Biochemist: The target is a GntR family transcriptional regulator from Lachnoclostridium, possibly just one domain of it.

Target sequence: MGFRSDMPIYLQISMQLKEKILNGEYNNDDKLPSVRELSVIYEVTALTIQRALAQLELEGVIYSKKGVGSFVKPGCHLHLEQQMVIEKTKEYVNNMKNLGLRDNDIFELIKGVIKNE

Starting binder: NGVEELYELIEIAEELIEQLPEEEAEDFRYIVDKYKEEIDNDDLDEKEAEYYRELLELIIEELEEAVEQQQ

Modelled complex:
Amino acid sequence: MGFRSDMPIYLQISMQLKEKILNGEYNNDDKLPSVRELSVIYEVTALTIQRALAQLELEGVIYSKKGVGSFVKPGCHLHLEQQMVIEKTKEYVNNMKNLGLRDNDIFELIKGVIKNE
Amino acid sequence: NGVEELYELIEIAEELIEQLPEEEAEDFRYIVDKYKEEIDNDDLDEKEAEYYRELLELIIEELEEAVEQQQ
Repeated sequence: MGFRSDMPIYLQISMQLKEKILNGEYNNDDKLPSVRELSVIYEVTALTIQRALAQLELEGVIYSKKGVGSFVKPGCHLHLEQQMVIEKTKEYVNNMKNLGLRDNDIFELIKGVIKNE
Repeated sequence: NGVEELYELIEIAEELIEQLPEEEAEDFRYIVDKYKEEIDNDDLDEKEAEYYRELLELIIEELEEAVEQQQ
């Protein structure tokens, strides 16, 4: 699995799992694959998976049933949507600034795209 | 008993973590400390203790491999 070098791998996995929850691959109270299964899927160590799951639990995206595993926490969908929209917006703005655009350039570009819908 | 075994596994993990450079130890320590806190703050039944045992054994296996590569 290809991962970016400028972000911890466990954060990238946590982001990918959040996307799967948002796109409906995992629904409220669904059980996520086990630590061992996820380490095979993502081709990373069990430590990395446990770190990613700990991050999701900290963010209120999943909860743990000791003795069973990790589950999608009901009610996270709206919050997760807002979080992902913000993150994608930040990524877009950073990419445009790296291309040399200033704030007003970015605003005018966005207006143009919206008008051509 | 099941819970006493968990503290034995935690001690083993902590000793292995001390043999690693900080860059490799940080994530192991975070996870072991998280489990230790959860075990301390909960009255675990047998199934719940077995759950933590499995997670800790996975970590220890990776710790042992990491320590071996340091030598």

Structural biologist: Every structure here is a prediction, and every verdict on binding is computed from those structures rather than measured.

Biochemist: What does p.Asp27Glu do in the first round?

Structural biologist: It is predicted to impair binding. Asp27, in the binder's second helix, forms a salt bridge with the target's Arg51 and packs against that arginine and Leu47. Glutamate keeps the bridge but loses the packing, so the shorter acid seems to fit better. The starting design remains the parent.

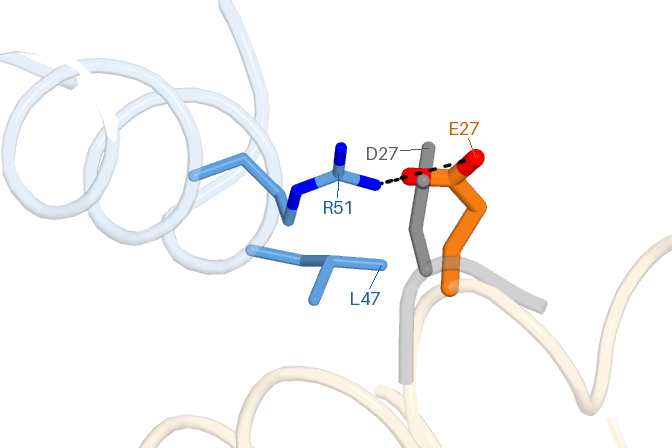
The p.Asp27Glu substitution beside target Leu47 and Arg51, with the old side chain in gray, the new one in orange and target residues in blue. Each close-up shows one of several predicted models, with close polar atoms joined by dashes; the text counts only contacts that most of the models share.

Biochemist: And p.Ile31Leu, a turn along that helix?

Structural biologist: The modelled interface deteriorates sharply. Ile31 rests on the target's Leu47, Gln50 and Arg51, whereas leucine misses Leu47. Binder Asp27 and Ile59 also lose touch with Leu47, and binder Leu55 shifts from target Val35 to Gln50, although binder Glu62 gains packing on Leu47. Moving a branch in the side chain apparently unsettles the surrounding fit.

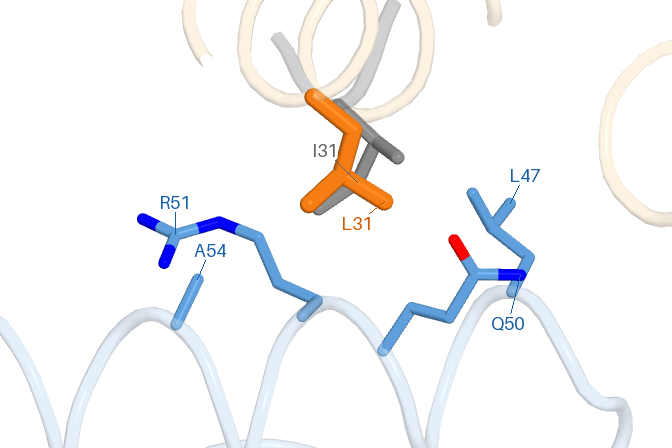
The p.Ile31Leu substitution with target Leu47, Gln50, Arg51 and Ala54.

Biochemist: How does p.Glu38Ser/p.Tyr52Thr/p.Glu62Arg fare?

Structural biologist: It ranks far lower, with no reliable placement on the target. In the parent, Glu38 sits near the target's like-charged Glu57, and Tyr52 leans on target Lys66. Glu62, in the binder's third helix, packs against target Thr45 and Ala46 and hydrogen-bonds to the backbone of Ala46 and Leu47. Arginine cannot accept such bonds, but the three substitutions can't be judged separately.

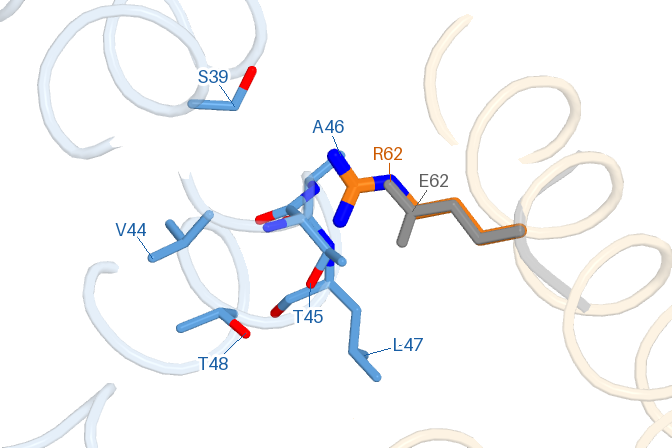
The p.Glu62Arg substitution, overlaid on the parent's pose, with target Thr45, Ala46, Leu47 and their neighbors.

Biochemist: What about p.Asp27Tyr/p.Phe28Tyr/p.Glu62Asp?

Structural biologist: That is computed to be strongly unfavorable, and the binder's position is again uncertain. Tyrosine at 27 removes the charge that pairs with target Arg51, and at 28 it adds a hydroxyl to a ring lying against target Leu47. Aspartate at 62 keeps the charge but may be too short to reach the target's backbone. Any of these could contribute.

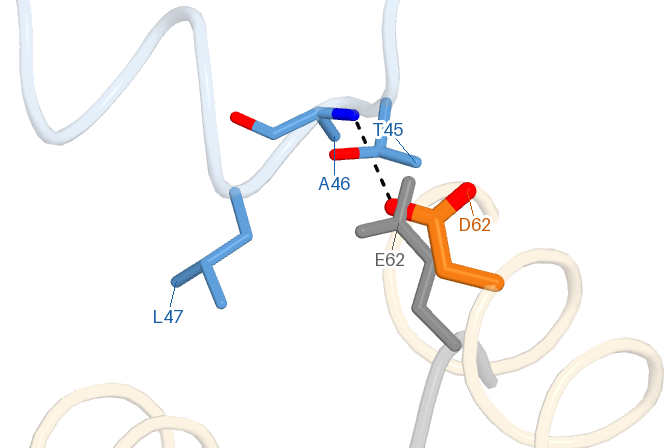
The p.Glu62Asp substitution with target Thr45, Ala46 and Leu47.

Biochemist: What happens with p.Tyr51Trp?

Structural biologist: It is predicted to improve binding, and becomes the parent. Tyr51, in the binder's third helix, lies against the target's loop residues Lys66 and Gly67. Tryptophan keeps those contacts and extends to Gly69 in the following strand. Glycines leave the backbone exposed, which probably suits a broad, flat ring.

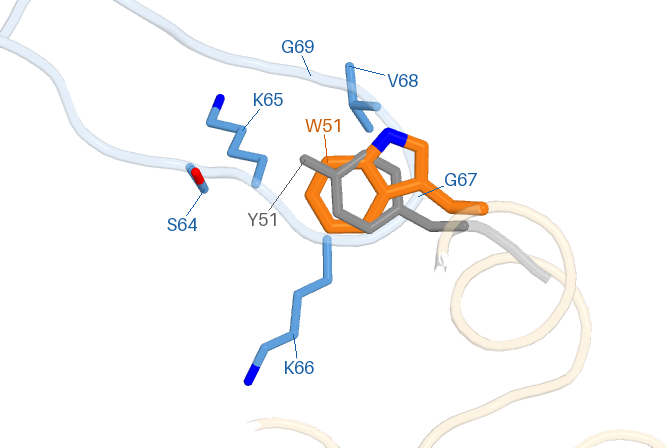
The p.Tyr51Trp substitution with the target stretch from Ser64 to Gly69.

Biochemist: On that parent, what is the effect of p.Glu37Ser/p.Lys47Ala/p.Arg53Ala?

Structural biologist: The set is predicted to be tolerated, without gain, so the parent stays. Binder positions 37 and 53 have no consistent target contact before or after. Binder Lys47 packs against target Gly67, which alanine only grazes, suggesting that this contact contributes little.

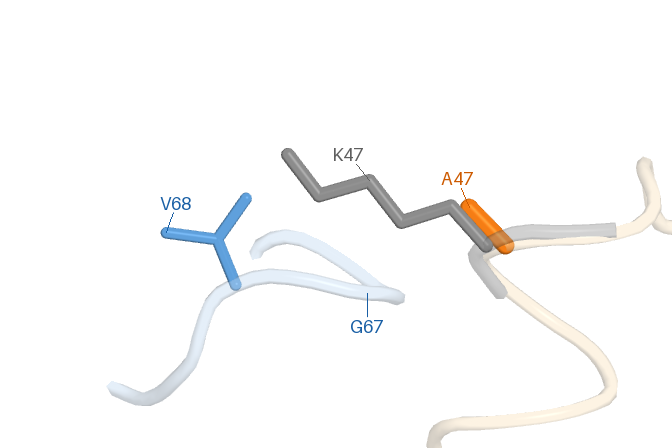
The p.Lys47Ala substitution with target Gly67 and Val68.

Biochemist: And p.Leu44Ile/p.Tyr52Glu/p.Glu62Arg?

Structural biologist: This is predicted to be severely damaging, leaving no dependable bound arrangement. Leu44, in a binder loop, only brushes target Lys66 in the parent. The other substitutions remove the Tyr52 ring from that lysine and the Glu62 carboxylate from the target's backbone. Both positions also changed in the third round, so their effects remain entangled.

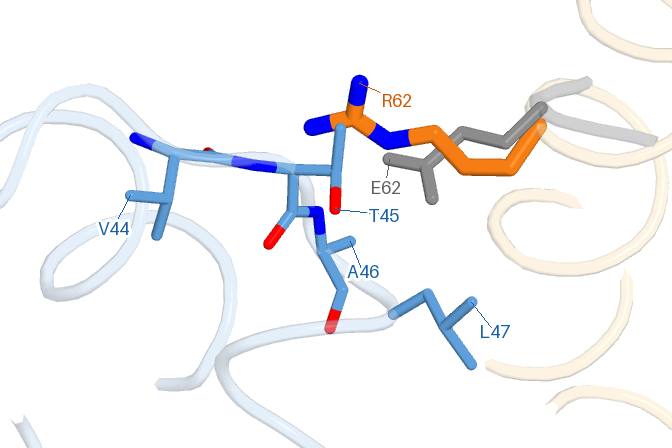
The p.Glu62Arg substitution, overlaid on the parent's pose, with target Val44, Thr45, Ala46 and Leu47.

Biochemist: Where does p.Tyr35Lys/p.Glu48Arg/p.Glu62Phe land?

Structural biologist: It ranks much lower, and no convincing complex emerges. The parent's Tyr35 packs against and hydrogen-bonds to target Gln50, while its Glu48 rests on target Lys66. Arginine at 48 could repel that lysine, and phenylalanine at 62 has no way to hydrogen-bond with its side chain. Glu62 is a recurring suspect, though it hasn't changed alone.

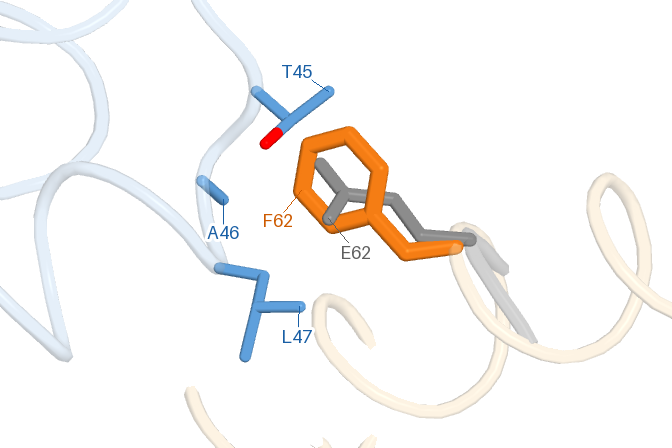
The p.Glu62Phe substitution, overlaid on the parent's pose, with target Thr45, Ala46 and Leu47.

Biochemist: What does p.Tyr35Trp do?

Structural biologist: The modelled interface deteriorates. Tryptophan in this second-helix position still packs on target Gln50, but tyrosine's hydrogen bond is gone. Elsewhere, binder Trp51, Leu55 and Leu58 lose their contacts with target Gly69, Val35 and Ala46, respectively. The bulkier ring may both forfeit a polar contact and nudge the third helix away.

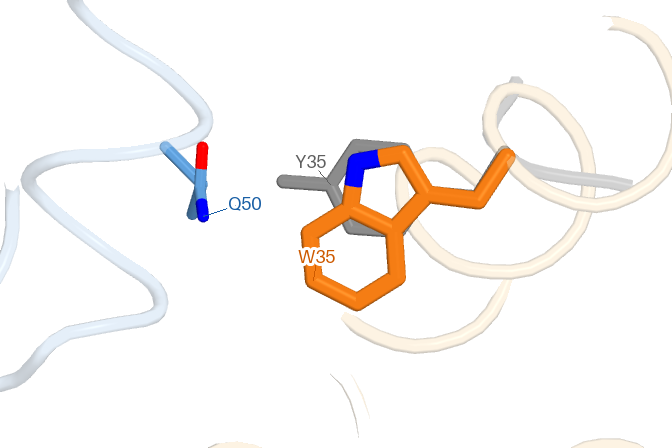
The p.Tyr35Trp substitution with target Gln50.

Biochemist: And p.Glu62His?

Structural biologist: It is predicted to impair binding drastically, and the binder can't be placed with any certainty. Here position 62 changes alone. Target Ala46 and Leu47 sit at the start of a helix, where exposed backbone NH groups and a partial positive charge welcome a carboxylate. Glu62 probably anchors the binder by capping that helix, which histidine is too short and lacks the negative charge to do well. Losing this cap could explain the earlier combinations that changed Glu62, without clearing their other substitutions.

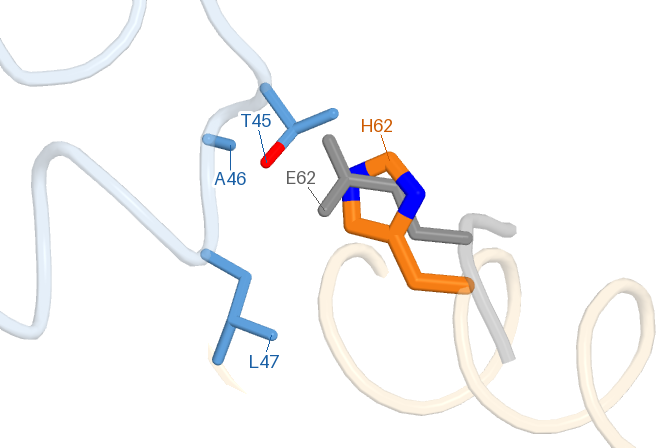
The p.Glu62His substitution with target Thr45, Ala46 and Leu47.

Biochemist: How about p.Ile59Leu?

Structural biologist: The ranking is essentially unchanged, and the parent is kept. Both residues pack from the binder's third helix against target Leu47 and Gln50. The same swap that is so costly at position 31 appears to fit here.

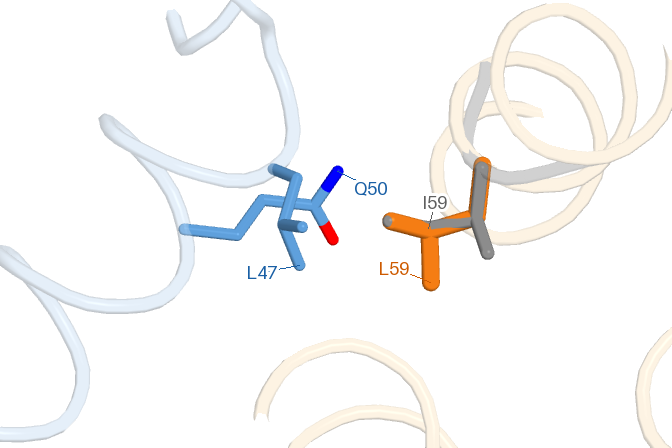
The p.Ile59Leu substitution with target Leu47 and Gln50.

Biochemist: What comes of p.Glu48Ala?

Structural biologist: It is predicted to be tolerated, with no advantage. Alanine still touches target Lys66, as the binder's glutamate does. Despite the opposite charges, the parent shows packing there rather than a salt bridge, which may be why the acid is dispensable.

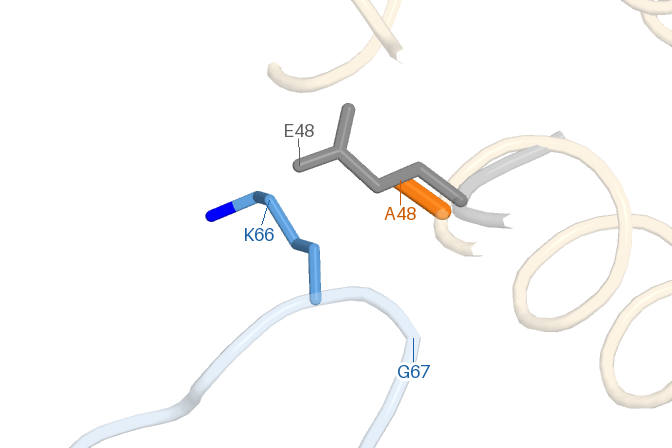
The p.Glu48Ala substitution with target Lys66 and Gly67.

Biochemist: And p.Gly2Ser/p.Tyr30Phe/p.Ile59Leu?

Structural biologist: It ranks about level with the parent and isn't carried forward. Position 2, in the binder's first helix, makes no lasting target contact with either residue. Phenylalanine at 30 lies against target Arg51 just as tyrosine does, and leucine at 59 again keeps target Leu47 and Gln50.

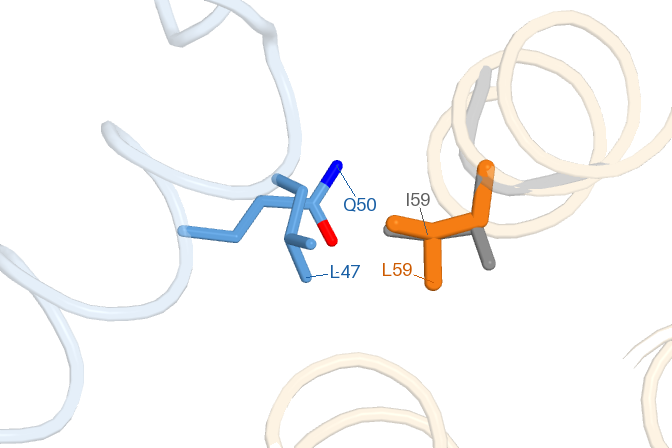
The p.Ile59Leu substitution with target Leu47 and Gln50.

Biochemist: What does p.Ile31Met do?

Structural biologist: It is computed to be neutral, so Ile31 stays. Methionine retains target Leu47, Gln50 and Arg51 and adds Ala54, while binder Trp51 loses target Gly69 and binder Ile59 loses target Leu47. Gains and losses may cancel. Unlike leucine, the flexible methionine still reaches Leu47, so that contact may be what position 31 must preserve.

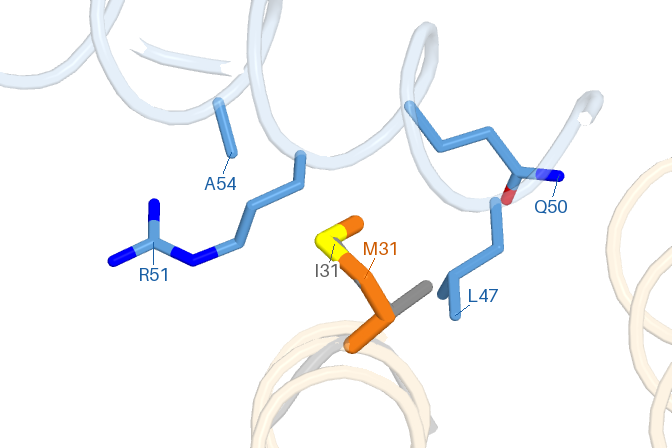
The p.Ile31Met substitution with target Leu47, Gln50, Arg51 and Ala54.

Biochemist: How does p.Glu54Asp/p.Leu58Met/p.Ile59Leu turn out?

Structural biologist: The combination is predicted to be advantageous, and it becomes the parent. All three lie in the binder's third helix. Glu54 has no stable partner, but Asp54 forms a salt bridge with target Arg36. Met58 keeps leucine's contact with target Ala46 and also reaches Val35 and Arg36, while Leu59 retains target Leu47 and Gln50. Since p.Ile59Leu alone is neutral, the gain probably comes from engaging Val35 and Arg36, though the shares of Asp54 and Met58 can't be separated.

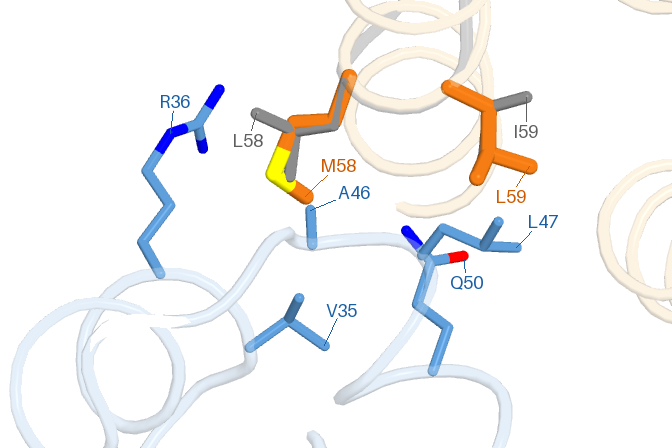
The p.Leu58Met/p.Ile59Leu substitutions with target Val35, Arg36, Ala46, Leu47 and Gln50.

Biochemist: What about p.Tyr30Phe on this parent?

Structural biologist: The modelled interface neither improves nor deteriorates appreciably, and Tyr30 is retained. Either ring packs against target Arg51, so the binder's hydroxyl seems unnecessary.

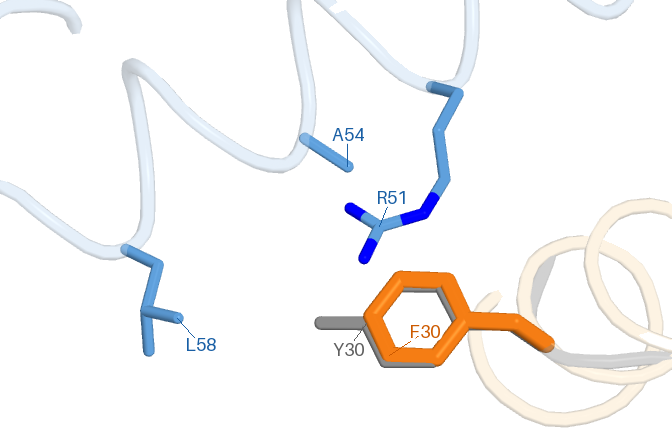
The p.Tyr30Phe substitution with target Arg51, Ala54 and Leu58.

Biochemist: And p.Ile31Met/p.Tyr35Arg/p.Glu61Asp?

Structural biologist: These are predicted to be tolerated together, but don't displace the parent. Met31 again adds target Ala54, and binder position 61 has no regular contact either way. Arg35 gives up tyrosine's packing on target Gln50 but keeps a hydrogen bond to it, while binder Leu55 gains packing and a backbone hydrogen bond with Gln50. Set beside the tryptophan result, this suggests that hydrogen bonding at 35 matters more than a ring, though the accompanying changes could compensate.

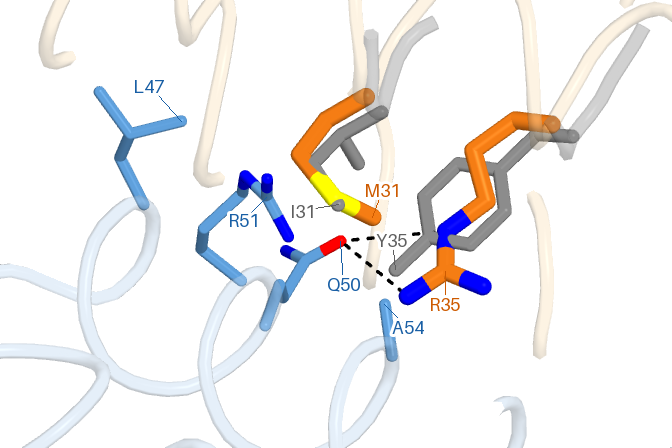
The p.Ile31Met/p.Tyr35Arg substitutions with target Leu47, Gln50, Arg51 and Ala54.

Biochemist: Which design is best overall?

Structural biologist: The one carrying p.Tyr51Trp/p.Glu54Asp/p.Leu58Met/p.Ile59Leu. It ranks far higher than the start, and its interface is predicted with confidence. It also shows a salt bridge from the unchanged binder loop residue Asp42 to target Lys66.

Final binder: NGVEELYELIEIAEELIEQLPEEEAEDFRYIVDKYKEEIDNDDLDEKEAEWYRDLLEMLIEELEEAVEQQQ

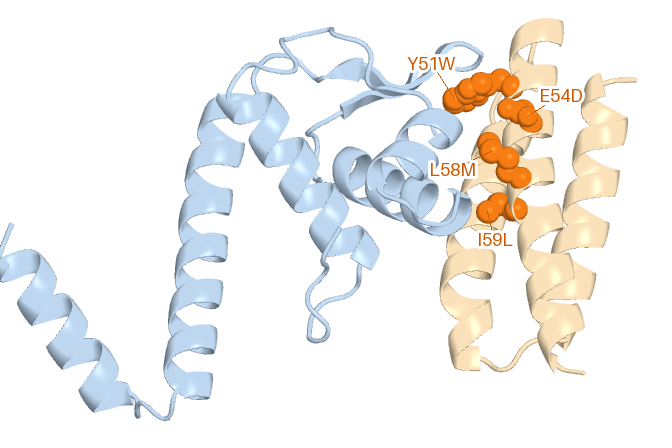
The whole final complex, with the target in pale blue, the binder in pale orange and side chains that differ from the start as orange spheres.

Biochemist: So what does this target want from a binder?

Structural biologist: The predictions favor glutamate at binder position 62, meeting the backbone of target Ala46 and Leu47. Around target Leu47, Gln50 and Arg51, they favor aspartate at 27, isoleucine or methionine at 31, a hydrogen-bonding side chain such as tyrosine at 35, and isoleucine or leucine at 59. Tryptophan at 51 suits the target's glycine-rich stretch, and Asp54 together with Met58 suits its Val35 and Arg36.

Position 30 accepts either tyrosine or phenylalanine, and binder positions 47 and 48 tolerate alanine. The predictions argue against glutamate at 27, leucine at 31, tryptophan at 35 and, above all, giving up Glu62.